Scientist: The surface this nanobody covers is a patch of helices and loops, mixing hydrophobic side chains with glutamates, on a transcriptional regulator from Streptosporangiaceae.

The target, possibly one domain of the protein, is: MAPTIRLRDGVPERLKKLFDCSTDMALAETIGIDQSQWSRVARGVSAPGPAFQAQLLLAVEGKDLDFYTLFEVVKGETERRSA

The starting nanobody is: DVQLVESGGGLVQAGGSLRVSCAASGRTSRVKTMGWFRQAPGKEREFVAAINLYNGRTYYADSVKGRFTISRDSAKNTVYLQMNSLKPEDTAVYYCAASRSLRALYIPPESQYKYWGQGTQVTVSS

This is the structural model for those sequences.
């Protein structure tokens, strides 16, 4: 299976705290990403595409967060689940 | 849910300075970006300045760059617009506006701002 990119476990909870959001819906709105797309990526059902990656990196601009803080490379041999 | 209240407007001579303030109350955790718009008589409302409340990044209309400064308090509930070197063409009603998105700064059309104050009059006499 080809390598892919996934949102790291725990990132949704970290970002909700950072941006004073109580729900994933509020977080998606804050970032400017469609709520359904956010949900699919956060659950690991869909890989984050280039637009998703760019939108998230723009939202965290000025914070001590970068690509490897938010995302990870996955070789596709073991599933990952966020809590 | 979110209420915005402007203050600090008034009459000032050309070349003078004035500071207007906007206080947010209610469900303020929803407010991610705040800005100022203005509307002169007979003109469309236009963007003046905005600030991202989470990283402090600011944006200004070309007509006010170098003269106006937007800032925020540490609690992220109040923004200020310091207006220096005022000109008669700065005369307008100044509206505070707020957005639920961090991205309202990049292309800040009025439609991205969901909460609006009642406005405060700024009059610059020649």
């Amino acid at each position: 299976m080809a390598p892919t990119i996934r949102l790291r476990d725990g990132v949704p909870e970290r970002l909700k705290k950072l941006f004073d959001c109580s729900t994933d819906m509020a977080l998606a709105e804050t970032i400017g990403i469609d709520q359904s797309q956010w949900s699919r990526v956060a659950r690991g059902v869909s890989a984050p595409g280039p637009a998703f990656q760019a939108q998230l990196l723009l939202a965290v601009e000025g914070k001590d967060l970068d690509f490897y803080t938010l995302f990870e490379v996955v070789k596709g041999e073991t599933e990952r689940r966020s809590a | 849910d979110v209420q915005l209240v402007e203050s600090g407007g008034g009459l000032v001579q050309a070349g003078g300075s004035l500071r207007v303030s906007c206080a947010a109350s209610g469900r303020t955790s929803r407010v991610k970006t705040m800005g100022w718009f203005r509307q002169a008589p007979g003109k469309e409302r236009e963007f003046v300045a905005a600030i991202n409340l989470y990283n402090g990044r600011t944006y200004y209309a070309d007509s006010v760059k170098g003269r106006f400064t937007i800032s925020r308090d540490s609690a992220k509930n109040t923004v200020y617009l310091q207006m220096n070197s005022l000109k008669p063409e700065d005369t307008a009603v100044y509206y505070c506006a707020a957005s639920r998105s961090l991205r309202a700064l990049y292309i800040p059309p009025e439609s991205q701002y969901k909460y609006w104050g009642q406005g405060t009059q700024v009059t610059v006499s020649s």

How do they meet?

Colleague: Every structure and every verdict on binding here comes from computation, not measurement. The binder's CDR1 loop rests on target Phe19 and Thr30, while CDR2 reaches Phe19, Asp20, Glu61 and Lys63. CDR3 spans target Phe19, Glu29, Thr30, Gly32, Ala59 and Glu61. Each step edits the current lead, the best binder so far.

Scientist: The first step is N55Y with R103T. Binder Asn55 and Arg103 hydrogen-bond to the target backbone at Glu61 and Gly32, respectively. What happens?

Colleague: It ranks worse, so the starting design stays. Tyr55 bonds to the backbone of target Ala59, and Thr103 to target Ile31 and Gln55. However, binder Tyr54 loses target Asp20, and binder Lys32 loses target Phe19, which may outweigh the new bonds.

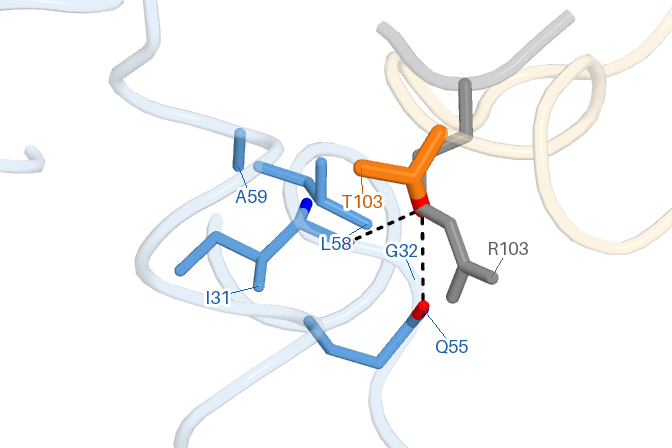
R103T near target Ile31, Gly32 and Gln55, with the old side chain gray, the new one orange and target residues blue. Here and below, any dashes link polar atoms that lie close in one sampled model; some don't hold up in repeat predictions, and the text doesn't count them.

Scientist: What about R100G and L102Y? Arg100 forms a salt bridge with target Glu29, and Leu102 nestles against target Phe19, Thr30 and Ala59.

Colleague: Predicted binding is greatly reduced, and no reliable placement emerges. Glycine removes the charge pair, and tyrosine may be too bulky for leucine's place.

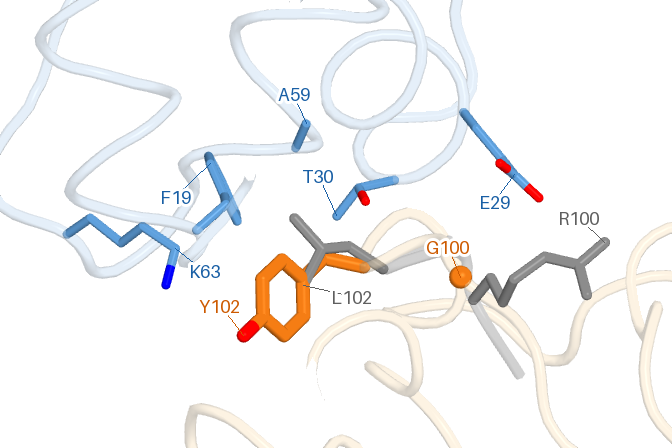
L102Y and R100G beside target Phe19, Glu29, Thr30 and Ala59.

Scientist: Take Y54R, R100N, R103A and I107Y. Tyr54 touches target Phe19, Asp20 and Lys63, the arginines hold target Glu29 and Gly32, and Ile107 has no stable partner.

Colleague: That is a large predicted loss, leaving the binding geometry uncertain. Disturbing CDR2 and CDR3 together may remove too much support.

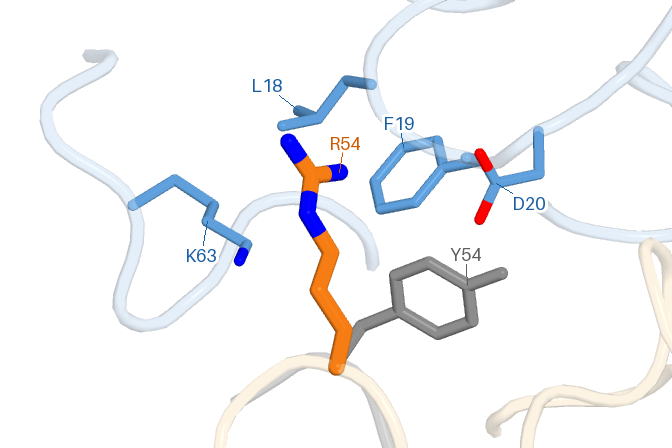
Y54R overlaid on the earlier pose, near target Phe19, Asp20 and Lys63.

Scientist: And K32R, Y54S, R57Y and R103A? Lys32 lies against target Phe19 and Thr30, Arg57 pairs with target Glu61, and Tyr54 and Arg103 sit as before.

Colleague: This ranks better and becomes the current lead. Arg32 hydrogen-bonds to target Thr30 and the Phe19 backbone, Ser54 keeps the backbone bond to target Lys63, Tyr57 leans on target Glu61, and Ala103 only grazes the surface. Binder Arg30 and Ser101 also pick up target Ala26 and Glu29, respectively. Arginine's extra hydrogen-bond donors plausibly help, though no edit is isolated.

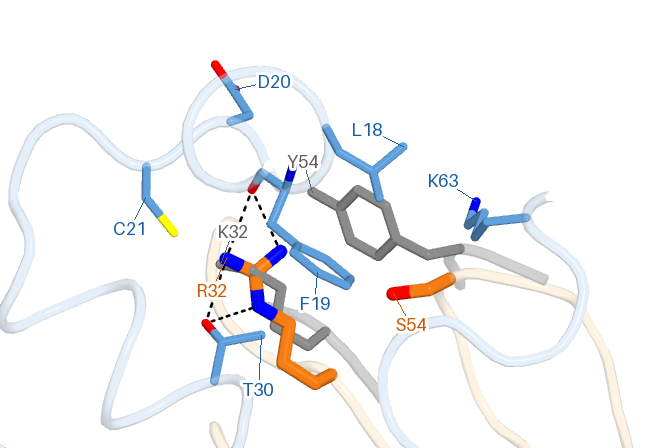
K32R and Y54S with target Phe19, Asp20, Thr30 and Lys63.

Scientist: From that lead, consider V31T, R32Q, S54Y and A103R. Val31 has no lasting contact, and the others have those just described.

Colleague: It ranks far worse, without a trustworthy pose. Two edits restore starting residues, so I suspect glutamine cannot replace binder Arg32, but the combination could be responsible.

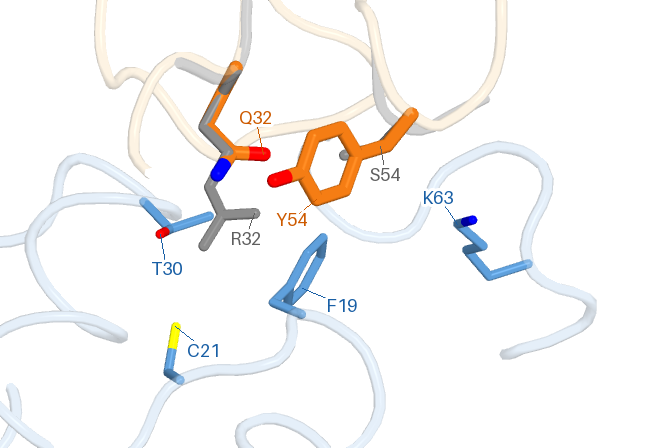
R32Q and S54Y overlaid on the earlier pose, near target Phe19, Thr30 and Lys63.

Scientist: How do Y57E, S101P and Y106F fare? Tyr57 touches target Glu61, Ser101 bonds to the target's Glu29 backbone, and Tyr106 contacts target Leu58 and bonds to Glu61.

Colleague: Predicted binding falls sharply, and the placement is unresolved. Glu57 may repel target Glu61, while the other edits remove hydrogen-bonding groups and proline constrains the loop.

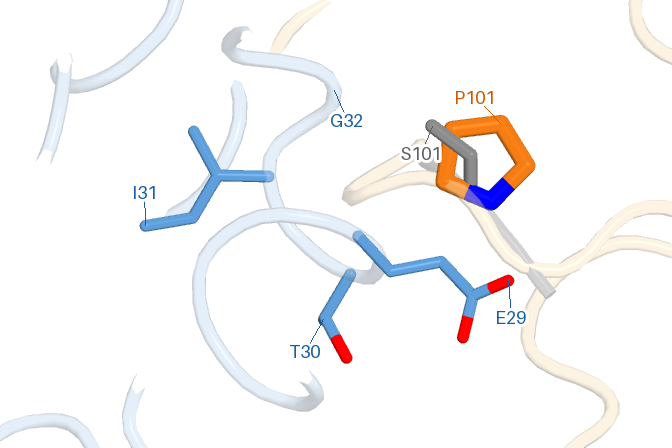
S101P overlaid on the earlier pose, beside target Glu29 and Thr30.

Scientist: Next are R32K, L102I, Y106H and I107Y. Arg32 and Leu102 share target Phe19 and Thr30, Tyr106 meets target Leu58 and Glu61, and Ile107 brushes target Gln55.

Colleague: A large predicted loss follows. With no dependable structure, the contacts cannot say which edit matters.

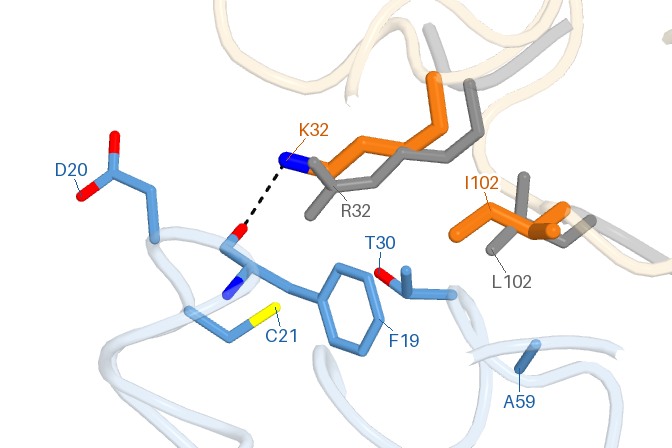
L102I and R32K near target Phe19, Thr30 and Ala59.

Scientist: What of Y59N with L102Y? Tyr59 skims target Glu61, and Leu102 sits among target Phe19, Thr30 and Ala59.

Colleague: The pair ranks far worse and has no convincing pose. Tyr102 again accompanies a loss, which suggests crowding.

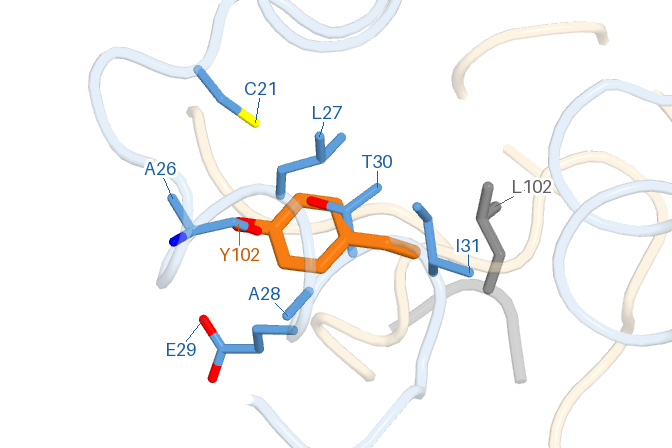
L102Y overlaid on the earlier pose, near target Ala26, Glu29 and Thr30.

Scientist: Suppose L102Y comes with R30T and R100N, where Arg30 touches target Ala26 and Arg100 pairs with target Glu29?

Colleague: Predicted binding is much reduced, with no settled arrangement. The lost salt bridge may compound a poorly fitting ring.

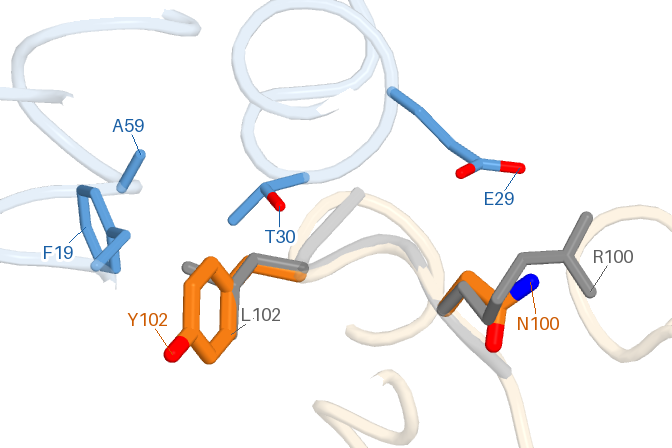
L102Y and R100N overlaid on the earlier pose, by target Phe19, Glu29 and Thr30.

Scientist: And Y57R with Y59H? Both tyrosines meet target Glu61, Tyr59 only lightly.

Colleague: That ranks worse. Arg57 regains its salt bridge to target Glu61, but His59 has no steady partner and binder Arg30 loses target Ala26. An added charge pair apparently need not improve the whole interface.

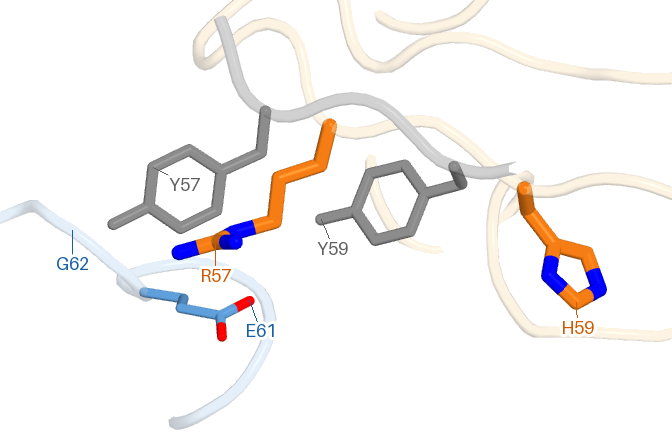
Y57R and Y59H beside target Glu61 and Gly62.

Scientist: How about T33V and L102I? Thr33 makes no consistent contact, while Leu102 touches target Phe19, Thr30 and Ala59.

Colleague: Predicted binding is improved, and both edits enter the current lead. Ile102 keeps target Phe19, Ala59 and the backbone bond to Thr30, while Val33 stays off the interface. Isoleucine may fit this hydrophobic spot well, or valine may support CDR1. The earlier loss involving L102I therefore probably depends on its companion edits.

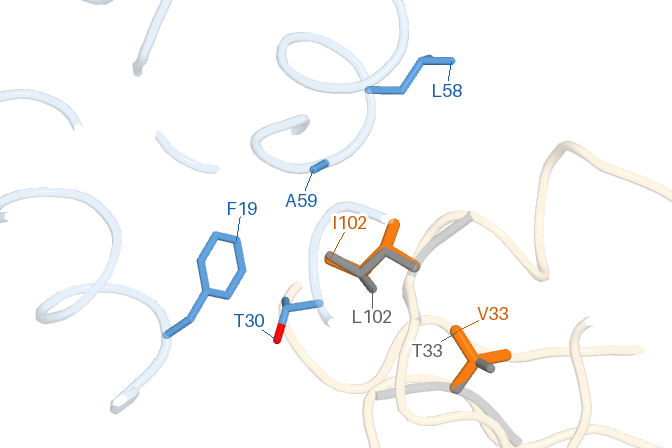
L102I and T33V with target Phe19, Thr30 and Ala59.

Scientist: Then come L105A, I107T and P109E. Of the old residues, only Ile107 reaches the target, faintly, at Gln55.

Colleague: They bring a predicted gain and are carried forward. None of the new residues holds the target, and binder Tyr106 loses its bond to target Glu61, so the contacts do not explain the gain.

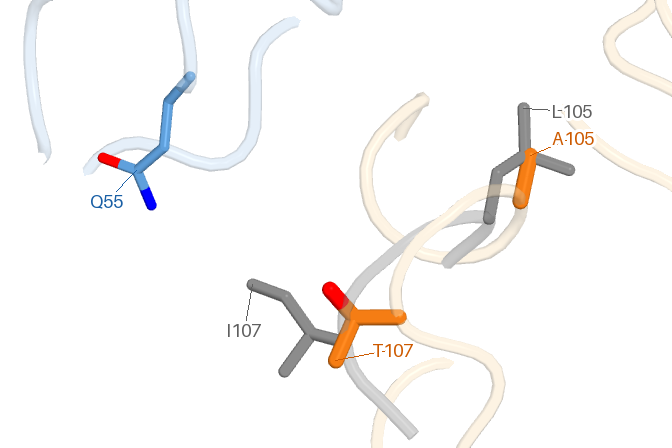
I107T and L105A with target Gln55.

Scientist: Consider R32N, S54P, N55S and R100S. On the target, Arg32 holds Phe19 and Thr30, while binder Ser54, Asn55 and Arg100 meet target Lys63, Glu61 and Glu29, respectively.

Colleague: This ranks far worse than the current lead and cannot be placed reliably. Contacts in all three loops change, probably weakening several anchors.

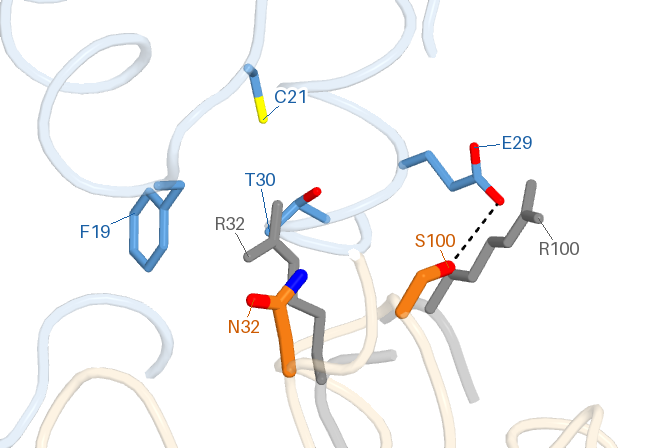
R32N and R100S near target Phe19, Glu29 and Thr30.

Scientist: What do S54W and R100D do? Ser54 bonds through its backbone to target Lys63, and Arg100 rests against target Glu29.

Colleague: The predicted loss is large. Trp54 touches target Leu18, Phe19 and Lys63 but lacks the backbone bond. Asp100 puts a negative charge beside target Glu29, so repulsion likely contributes.

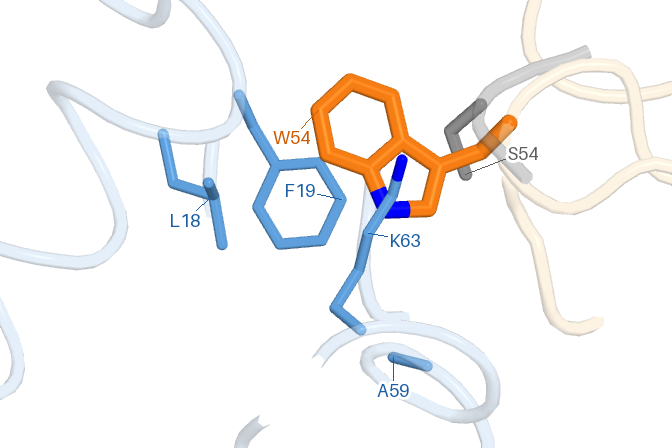
S54W among target Leu18, Phe19 and Lys63.

Scientist: And R100T with Y106S, replacing side chains that lie against target Glu29 and Leu58?

Colleague: Predicted binding drops steeply, with no clear pose. The shorter side chains may fail to reach those partners.

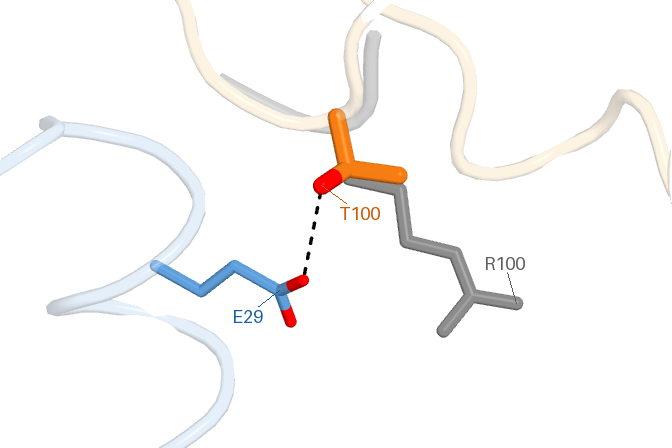
R100T beside target Glu29.

Scientist: Take R30H, R32K and S101A. Arg30 touches target Ala26 and now pairs with Glu29, Arg32 bonds to target Phe19 and Thr30, and Ser101 to the target's Glu29 backbone.

Colleague: Together they rank far worse. His30 loses steady contact, Lys32 keeps the bond to target Phe19 but not to Thr30, and Ala101 merely grazes the surface. The thinner polar network is a likely cause.

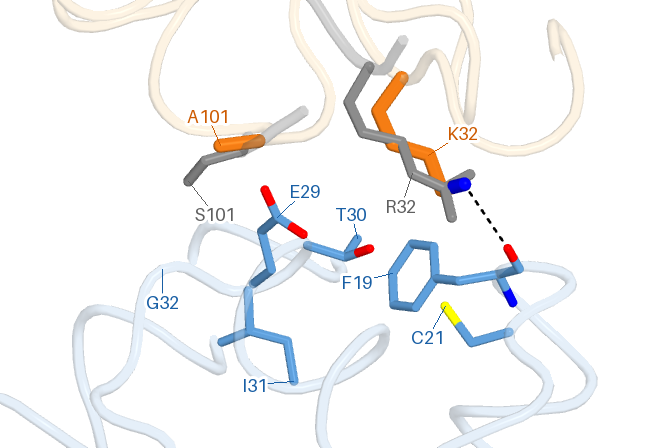
R32K and S101A near target Phe19, Glu29 and Thr30.

Scientist: What about R32L, N55I and Y57F? Arg32 has those same bonds, Asn55 bonds to the backbone of target Glu61, and Tyr57 leans on that glutamate.

Colleague: Predicted binding is greatly reduced, and the geometry is uncertain. These nonpolar side chains cannot supply the hydrogen bonds, which may explain it.

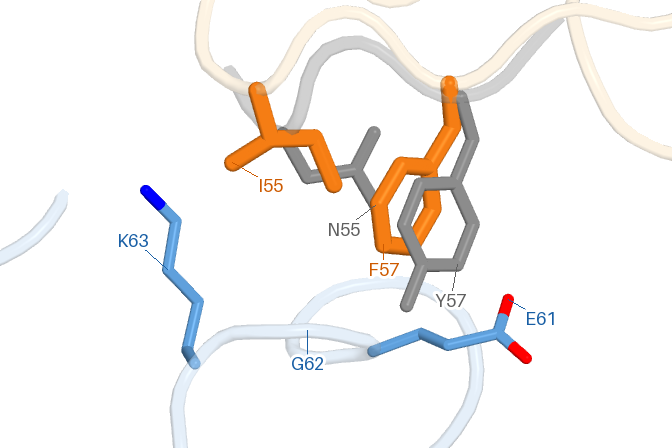
Y57F and N55I overlaid on the earlier pose, by target Glu61, Gly62 and Lys63.

Scientist: And Y57V with Y59R, where Tyr57 rests on target Glu61 and Tyr59 brushes it?

Colleague: It ranks worse. Neither new residue holds the target, although binder Tyr106 regains its bond to target Glu61. Valine may be too short to replace the ring.

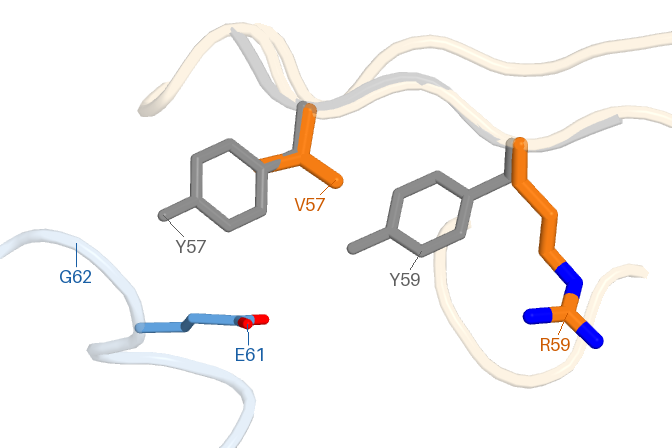
Y57V and Y59R near target Glu61 and Gly62.

Scientist: How do S54I, G56D and R100H compare? Ser54 bonds to target Lys63, Gly56 has no regular partner, and Arg100 touches target Glu29.

Colleague: They give a predicted loss. Ile54 trades the backbone bond for contact with target Phe19, and Asp56 finds no partner. His100 still touches target Glu29 but, being mostly neutral, probably complements it less well.

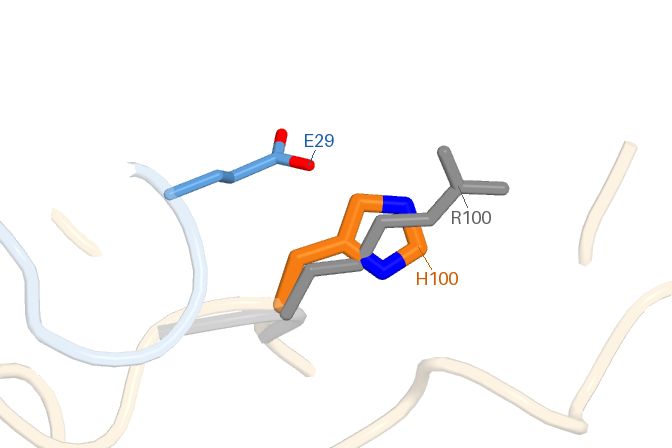
R100H beside target Glu29.

Scientist: Which design comes out best?

Colleague: The lead carrying K32R, T33V, Y54S, R57Y, L102I, R103A, L105A, I107T and P109E. It ranks far better than the start and has a confidently predicted interface.

Its sequence is: DVQLVESGGGLVQAGGSLRVSCAASGRTSRVRVMGWFRQAPGKEREFVAAINLSNGYTYYADSVKGRFTISRDSAKNTVYLQMNSLKPEDTAVYYCAASRSIAAAYTPEESQYKYWGQGTQVTVSS

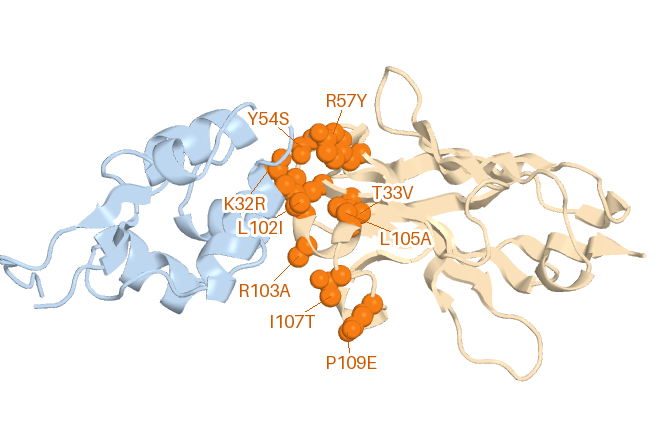
The whole final complex, with the target pale blue, the binder pale orange and side chains that differ from the start as orange spheres.

Scientist: So what does this target want from a binder?

Colleague: The predictions favor a medium-sized aliphatic side chain at binder position 102, where isoleucine meets target Phe19, Thr30 and Ala59. Beside it they favor Arg32, hydrogen-bonding to target Thr30 and the Phe19 backbone. Around target Glu29, they prefer long, positive side chains and a small hydrogen-bond donor, supplied by binder Arg30, Arg100 and Ser101.

Along the target's loop, they favor a small binder Ser54 bonding to Lys63, a polar Asn55 bonding to the Glu61 backbone, and an aromatic Tyr57 against that glutamate. Binder Tyr106 adds a ring against target Leu58.

Because the edits come in groups, these preferences are inferences. With that caution, the predictions favor avoiding tyrosine at binder position 102, negative charge at 57 or 100, and replacements that strip the hydrogen bonds from 32, 54, 55 or 101.